# Fitting an antibody to a mixed surface on a phage tail assembly protein

How can an antibody grip a surface where acidic, basic and greasy side chains lie close together? Charged groups need partners when they leave water, while nonpolar ones need a close fit. A phage tail assembly protein from Alteromonadales poses this problem at a site made mostly of helices, with one short loop.

Target sequence: MTEIIKLTFPVTVDGHEYAELNMRRPKVRDRLMVDKADISESESEIRYFSHLCEVSPDIIEELDWSDFVKLREALQAFLVSRPSV

Starting antibody Fv: VH: QVQLVQSGGEVKKPGASVKVSCKASGYNIIRTITSWVRQAPGQGLEWMGWIYPLLGTTKYAQKVQGRVSMTIDTHTSTANMELRSLRSDDTAVYYCAKPPEFTPDNIDRRTMDVWGQGTTVTVSS VL: DVVMTQSPLSLPVTLGQPASISCRSSQSLLNSKGNNLLSWFQQRPGQSPRRLIYKASNRSSGVPDRFSGSGSGTDFTLKISRVEAEDVGVYYCMQSLTKLLTFGGGTKVEIK

In silico complex, binder last:
């Protein structure tokens, strides 16, 4: 299952325009990726969204701030909509 | 208004556990780091750890590693810190704290802007 | 761990006079974007800590302009241009560059 995030401010990188991103649900292995590095939370989020949306980190880094916030909200929605086990 | 309201003080015996609660209001606790800091009587501030629910990550200070658990209850917007196998040198005021709202200017996600009122935990025989 | 060393440990000052507190880290606190991830906190007697300065030199909202932070890399200074009675308390620096956060040992400011 994926969440479609429509960008208010499309990003163009290497001649390709992105007007939306598709974020998949995170798996346990995705979390391990961010646990390994001693990096900032912002860099961790960029890597995480790049991985979940299957785009280059450059795309995430070029997002308008308001569109970056949408990614954070989509990730939260995946976490809170799941029943606790 | 943004605030952190902590549970009441506790008196415990050595070997017991304590759970300090920190109720968050006025912001989204899931997208925000919550840090825990303690202060023994007459001493300085000692960072204990933080939890970041959005990424599912935690970090604990080495001194308390293995004895501490930090969790978030999303339903009640409450951060919890449990310290187990209490010793007399765990006697302290325990604080929760959070960074300011996420904006382009506030890129330091680990700093501590808003603090709870503190919870006194006394460990005595 | 990043070690944070404050000096002096105790700072008696005369009302209306300047005060200066030093903080030194065992490694540079500059991140990849050129920001120093160093905060200053004030703890008045009987109160929770209050953040005064973030990113080494930025005043938090509501902090009087008599407080200023400066420095870069490993050496940082908190200055109070004219000490007032309400400035009595303990001041702490803290680094947030690494995932293991560390405080300085504190500087107690007292009125002579």

All structures and outcomes here are a model's predictions, plausible but untested by experiment. HC and LC mark the antibody's heavy and light chains, each numbered sequentially. Every mutant is compared with the parent sequence, meaning the best design so far.

## CDR-L3 and CDR-H1

Predicted binding strength for LC K99R+L100S is higher than for the parent sequence. LC K99 hydrogen-bonds to the backbone of target A37. Arginine, with more hydrogen-bond donors, instead reaches the backbone of target V34 and K36 and forms a salt bridge with D35. That may explain the gain, though LC 100 changes too, with no steady contact before or after. Both swaps are carried forward.

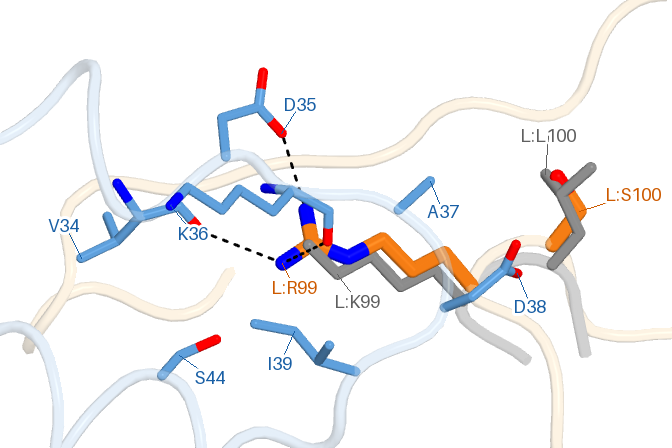
LC K99R+L100S near target V34, D35, K36 and A37, with old side chains gray, new ones orange and target residues blue. Here and below, any dashes link polar atoms that lie close in one sampled model; a bond that most other predictions lack is treated as absent in the text.

For binding to the target, HC R31L+I107Q is predicted to be beneficial. HC R31 holds its positive charge close to target R72. Leucine keeps the backbone hydrogen bond to R72 and the packing against R72 and Q76, so it probably relieves repulsion at little cost. Hydrogen bonds from HC 31 and HC N28 to target Q76 disappear, as does the one from LC R99 to target K36. HC Q107 grazes target S42, where isoleucine had no steady contact. This mutant becomes the parent sequence.

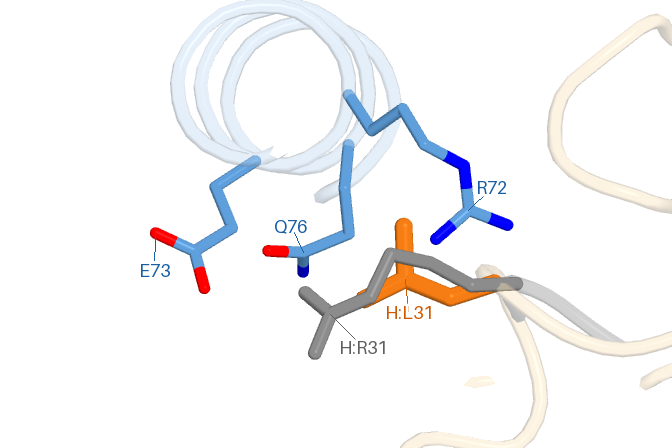
HC R31L beside target R72, E73 and Q76.

With HC N28L+N106T in place, the antibody is predicted to fall far short of the parent sequence. The model finds no convincing way to dock it. In the parent, HC N28 rests against target Q76, a polar neighbor that may suit an amide better than leucine. HC N106 has no steady contact but could help shape CDR-H3. Neither swap is kept.

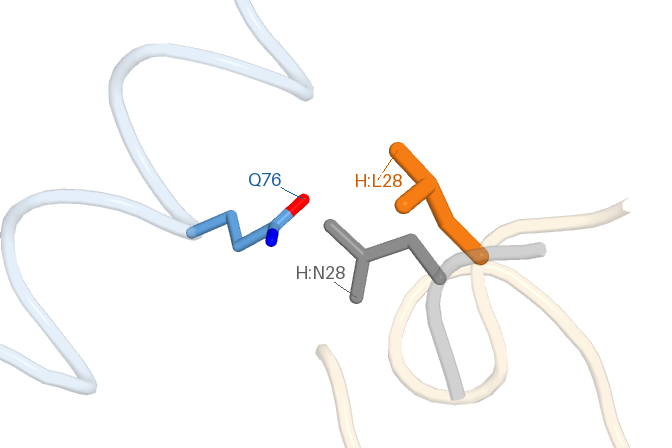
HC N28L next to target Q76.

## CDR-H3, CDR-H2 and the target's helices

Applied to the parent sequence, HC N106F+R110I is predicted to be strongly detrimental. No reliable binding pose emerges. HC R110 packs against target E41, forms a salt bridge with it and hydrogen-bonds to the backbone of target I39. An isoleucine side chain can make neither polar interaction, which is a likely cause, although a bulky ring at HC 106 may also disturb the loop.

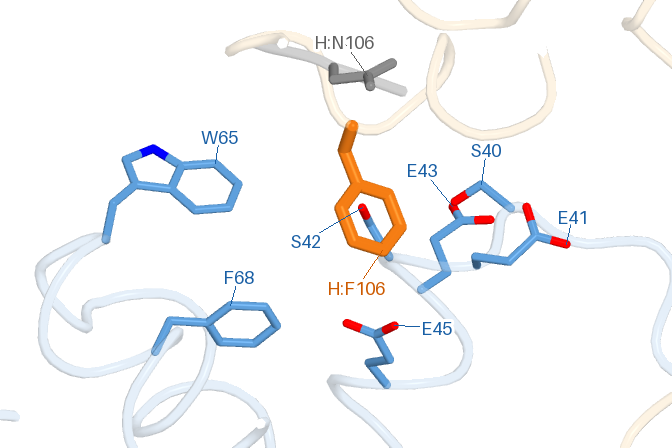
HC N106F, overlaid on the parent's pose, near target S40, E41, S42 and W65.

For HC Y52R+LC R99W, the predicted outcome is a large loss of affinity. The antibody's placement becomes uncertain. HC Y52 packs against target E41 and E45 and hydrogen-bonds to both E45 and R72, its neutral hydroxyl serving an acid and a base at once. Arginine could pair with the acids but would probably repel R72. LC R99 only brushes target A37 and D38 in the current parent, so there is less to lose there, though tryptophan may not fit.

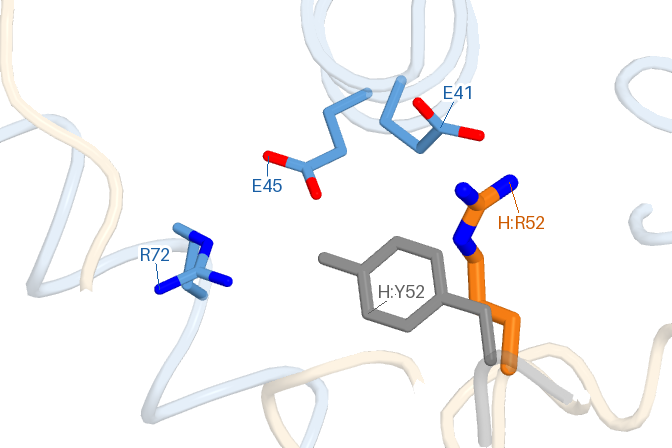
HC Y52R, overlaid on the parent's pose, among target E41, E45 and R72.

If the antibody acquires HC P53F+LC R99K, the complex is expected to be less stable. HC P53 scarcely reaches target L79, whereas phenylalanine packs against it and makes a backbone hydrogen bond to target R31. LC K99 recovers its bond to the backbone of target A37. These added contacts do not explain the loss. Perhaps CDR-H2 needs proline's rigidity, or arginine remains preferable at LC 99.

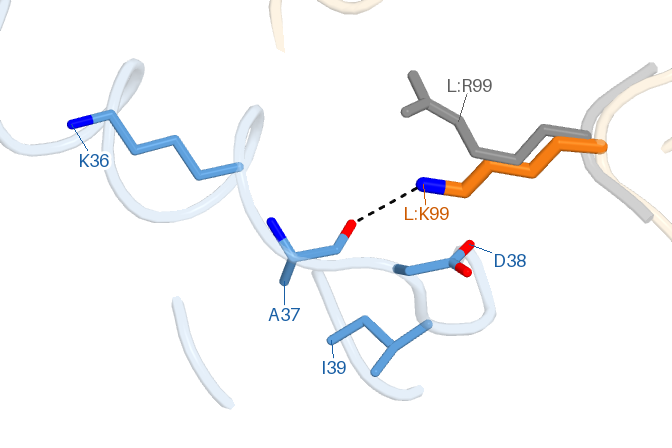
LC R99K beside target K36, A37, D38 and I39.

Predicted binding strength for HC L54N+R110M is far lower than for the parent sequence. This mutant has no dependable pose. HC L54 nestles against target R72, L75 and Q76, and a polar asparagine is probably a poor substitute on that partly greasy surface. Methionine at HC 110 has length but no charge to offer target E41. Either swap could be responsible.

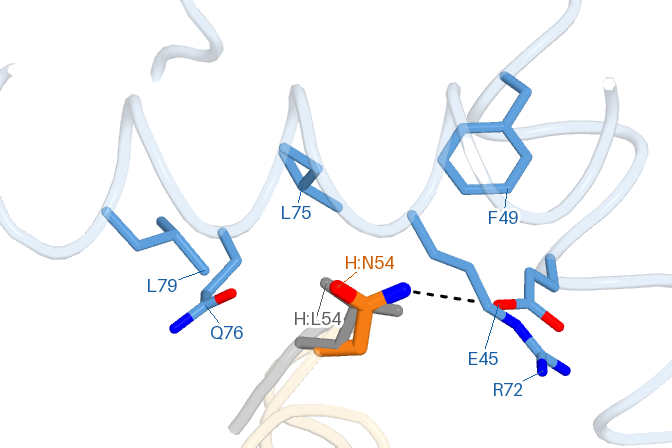
HC L54N near target R72, L75, Q76 and L79.

For binding to the target, HC L55F+D105V is predicted to be very harmful. The model cannot place the antibody with confidence. HC L55 lies against target E45 and Y48, where a larger, rigid ring may fit poorly. HC D105 has no steady target contact, so any effect of valine is probably indirect, perhaps through the shape of CDR-H3.

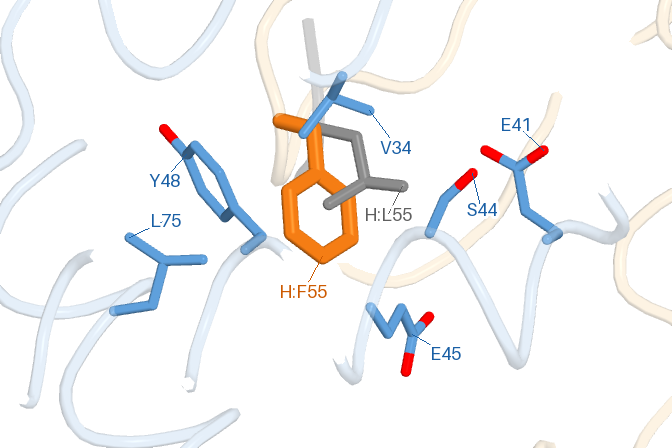
HC L55F near target S44, E45, Y48 and L75.

## Around target E41, E43 and E45

With HC D105F+R110Y in place, the antibody is predicted to underperform the parent sequence by a wide margin. Tyrosine packs against target E41 and hydrogen-bonds to its side chain and backbone, but the salt bridge and the bond to target I39 are gone. HC F105 finds no steady partner. The neighborhood also shifts: HC W50 and T57 engage E41, while HC I33 and R109 stop packing against it. Neutral hydrogen bonds apparently do not replace arginine's charge, though HC 105 may share the blame.

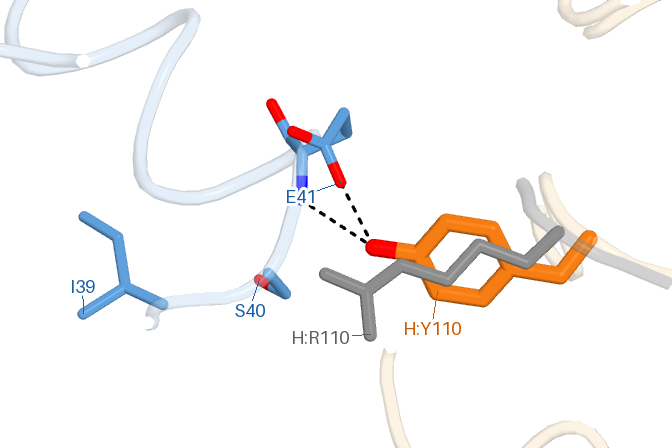
HC R110Y beside target I39, S40 and E41.

Applied to the parent sequence, HC D105N+R109E is predicted to weaken binding. HC R109 packs against target E41, hydrogen-bonds to S42 and forms a salt bridge with E45, but it also sits near the like-charged R72. Glutamate keeps the packing and the S42 bond, loses the salt bridge and brings a negative charge close to E41. It seems to trade one repulsion for another. HC N105 stays out of steady contact.

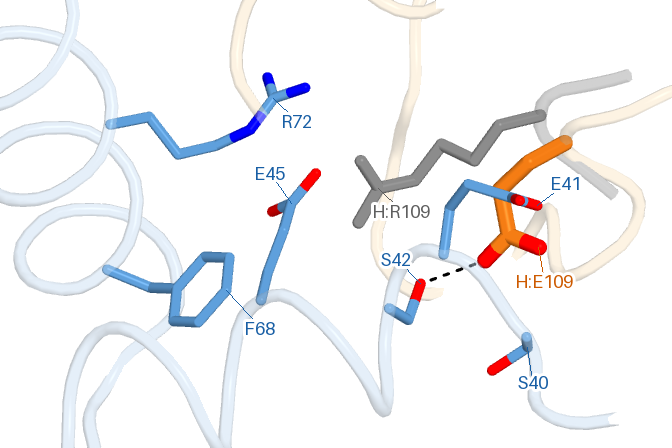
HC R109E among target E41, S42, E45 and R72.

For HC L55F+LC S32Y, the predicted outcome is a steep drop in affinity. HC F55 keeps leucine's contacts with target E45 and Y48 and adds F49 and L75. LC Y32 packs against target E43, which serine only skims. The broader contact does not account for the result. Both mutants carrying HC L55F fare badly, which suggests that the ring is unwelcome, although it is never tested alone.

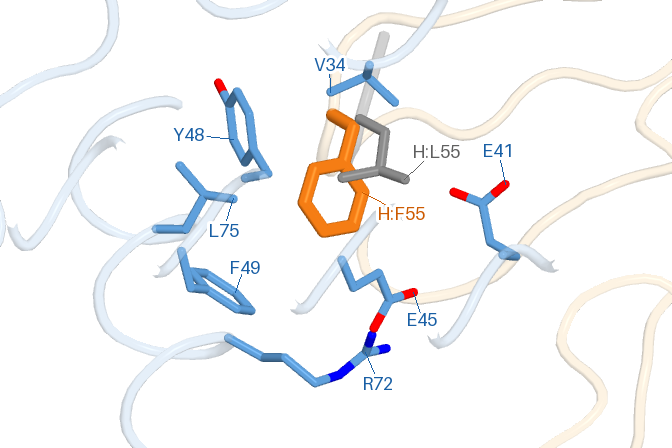
HC L55F among target E45, Y48, F49 and L75.

## The rim near target V80 and the CDR-H3 contacts

Should the antibody acquire HC I30L+LC T98W, the modelled complex is less stable. HC I30 packs against target Q76 and V80 in the parent, while leucine, branched at a different carbon, reaches only Q76. LC W98 just grazes target D38, where threonine had no steady contact. HC N28 regains its hydrogen bond to target Q76, but the lost packing or the poorly used tryptophan may outweigh it.

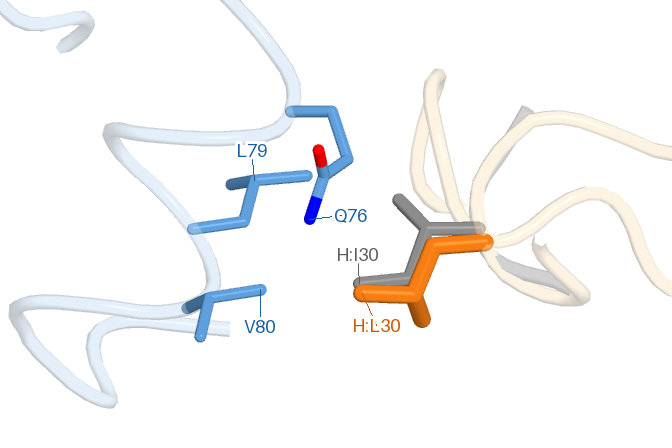
HC I30L near target Q76, L79 and V80.

Predicted binding strength for HC P104K+R109G is much lower than for the parent sequence. Lysine at HC 104 still packs against target W65, but gives up proline's stiffness. Glycine at HC 109 loses the contacts with target E41, S42 and E45, and probably loosens the loop further. Neither removing a positive charge near target R72 nor restoring the salt bridge from LC R99 to target D35 is enough to compensate.

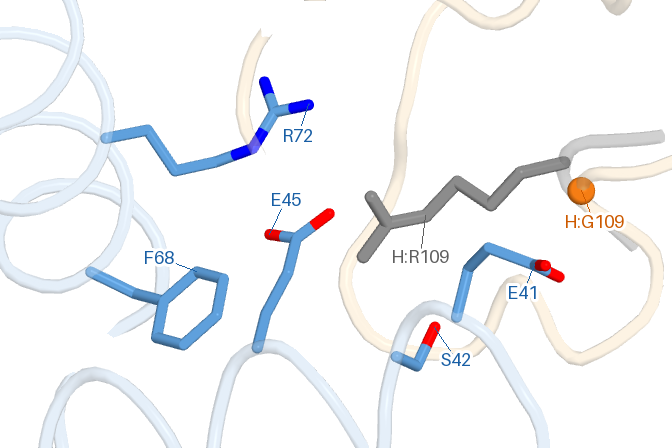
HC R109G near target E41, S42, E45 and R72.

For binding to the target, HC F102M+R109H is predicted to be beneficial. Histidine packs against target E41 and S42 and hydrogen-bonds to E45. Being mostly neutral, it can plausibly satisfy that acid without repelling target R72. HC M102 keeps phenylalanine's contact with target W65 but loses those with F68 and R72. Nearby, HC Q107 gains a hydrogen bond to target S42, and HC L55 gains a backbone hydrogen bond to target R31. Both swaps enter the parent sequence.

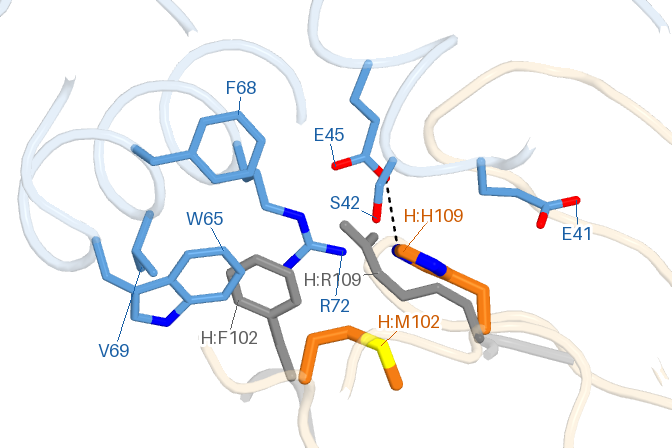
HC F102M+R109H near target E41, S42, E45, W65, F68 and R72.

With HC M102F+H109G in place, the antibody is predicted to do far worse than the parent sequence. Phenylalanine recovers its packing against target F68 and R72, but glycine hardly touches E41 and makes no bond to E45. The bond from HC L55 to target R31 also goes. Since earlier parents tolerate HC F102 and both HC G109 mutants fare badly, the missing side chain at HC 109 is the likelier cause.

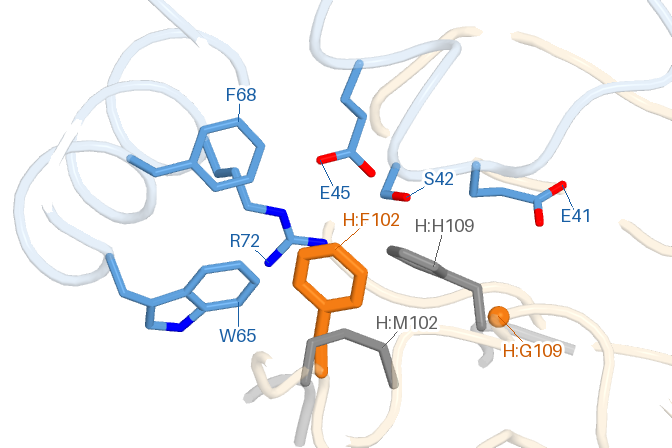
HC M102F+H109G near target E41, E45, W65, F68 and R72.

## The interface as a whole

The best design carries HC R31L+F102M+I107Q+R109H and LC K99R+L100S. It is predicted to bind far better than the starting antibody, through a confidently modelled interface whose steady contacts all come from the HC.

Final sequence: VH: QVQLVQSGGEVKKPGASVKVSCKASGYNIILTITSWVRQAPGQGLEWMGWIYPLLGTTKYAQKVQGRVSMTIDTHTSTANMELRSLRSDDTAVYYCAKPPEMTPDNQDHRTMDVWGQGTTVTVSS VL: DVVMTQSPLSLPVTLGQPASISCRSSQSLLNSKGNNLLSWFQQRPGQSPRRLIYKASNRSSGVPDRFSGSGSGTDFTLKISRVEAEDVGVYYCMQSLTRSLTFGGGTKVEIK

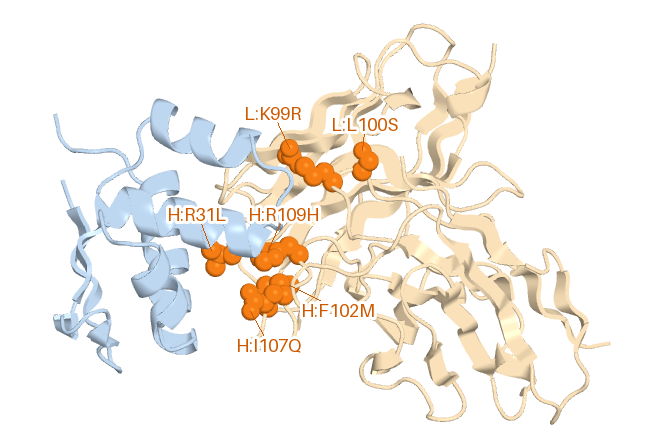
The final complex, with the target pale blue, the antibody pale orange and side chains that differ from the start shown as orange spheres.

Because the swaps come in pairs, preferences at single positions are inferences. The predictions favor matching each charge on the target individually. Target E41 and the I39 backbone call for arginine at HC 110. Between target E45 and R72, the favored partners are neutral hydrogen-bonding rings, tyrosine at HC 52 and histidine at HC 109. Leucine suits HC 31, beside target R72, and glutamine at HC 107 supplies a bond to target S42.

For packing, the predictions favor aliphatic side chains: HC I30 and L54 against target Q76 and its neighbors, HC L55 against target Y48, and HC M102 and P104 against target W65. They argue against glycine or glutamate at HC 109, an uncharged residue at HC 110, and aromatic bulk added merely to touch more surface. HC D105 and N106 are also best left alone: neither holds a steady target contact, yet every mutant that changes one is predicted to bind worse.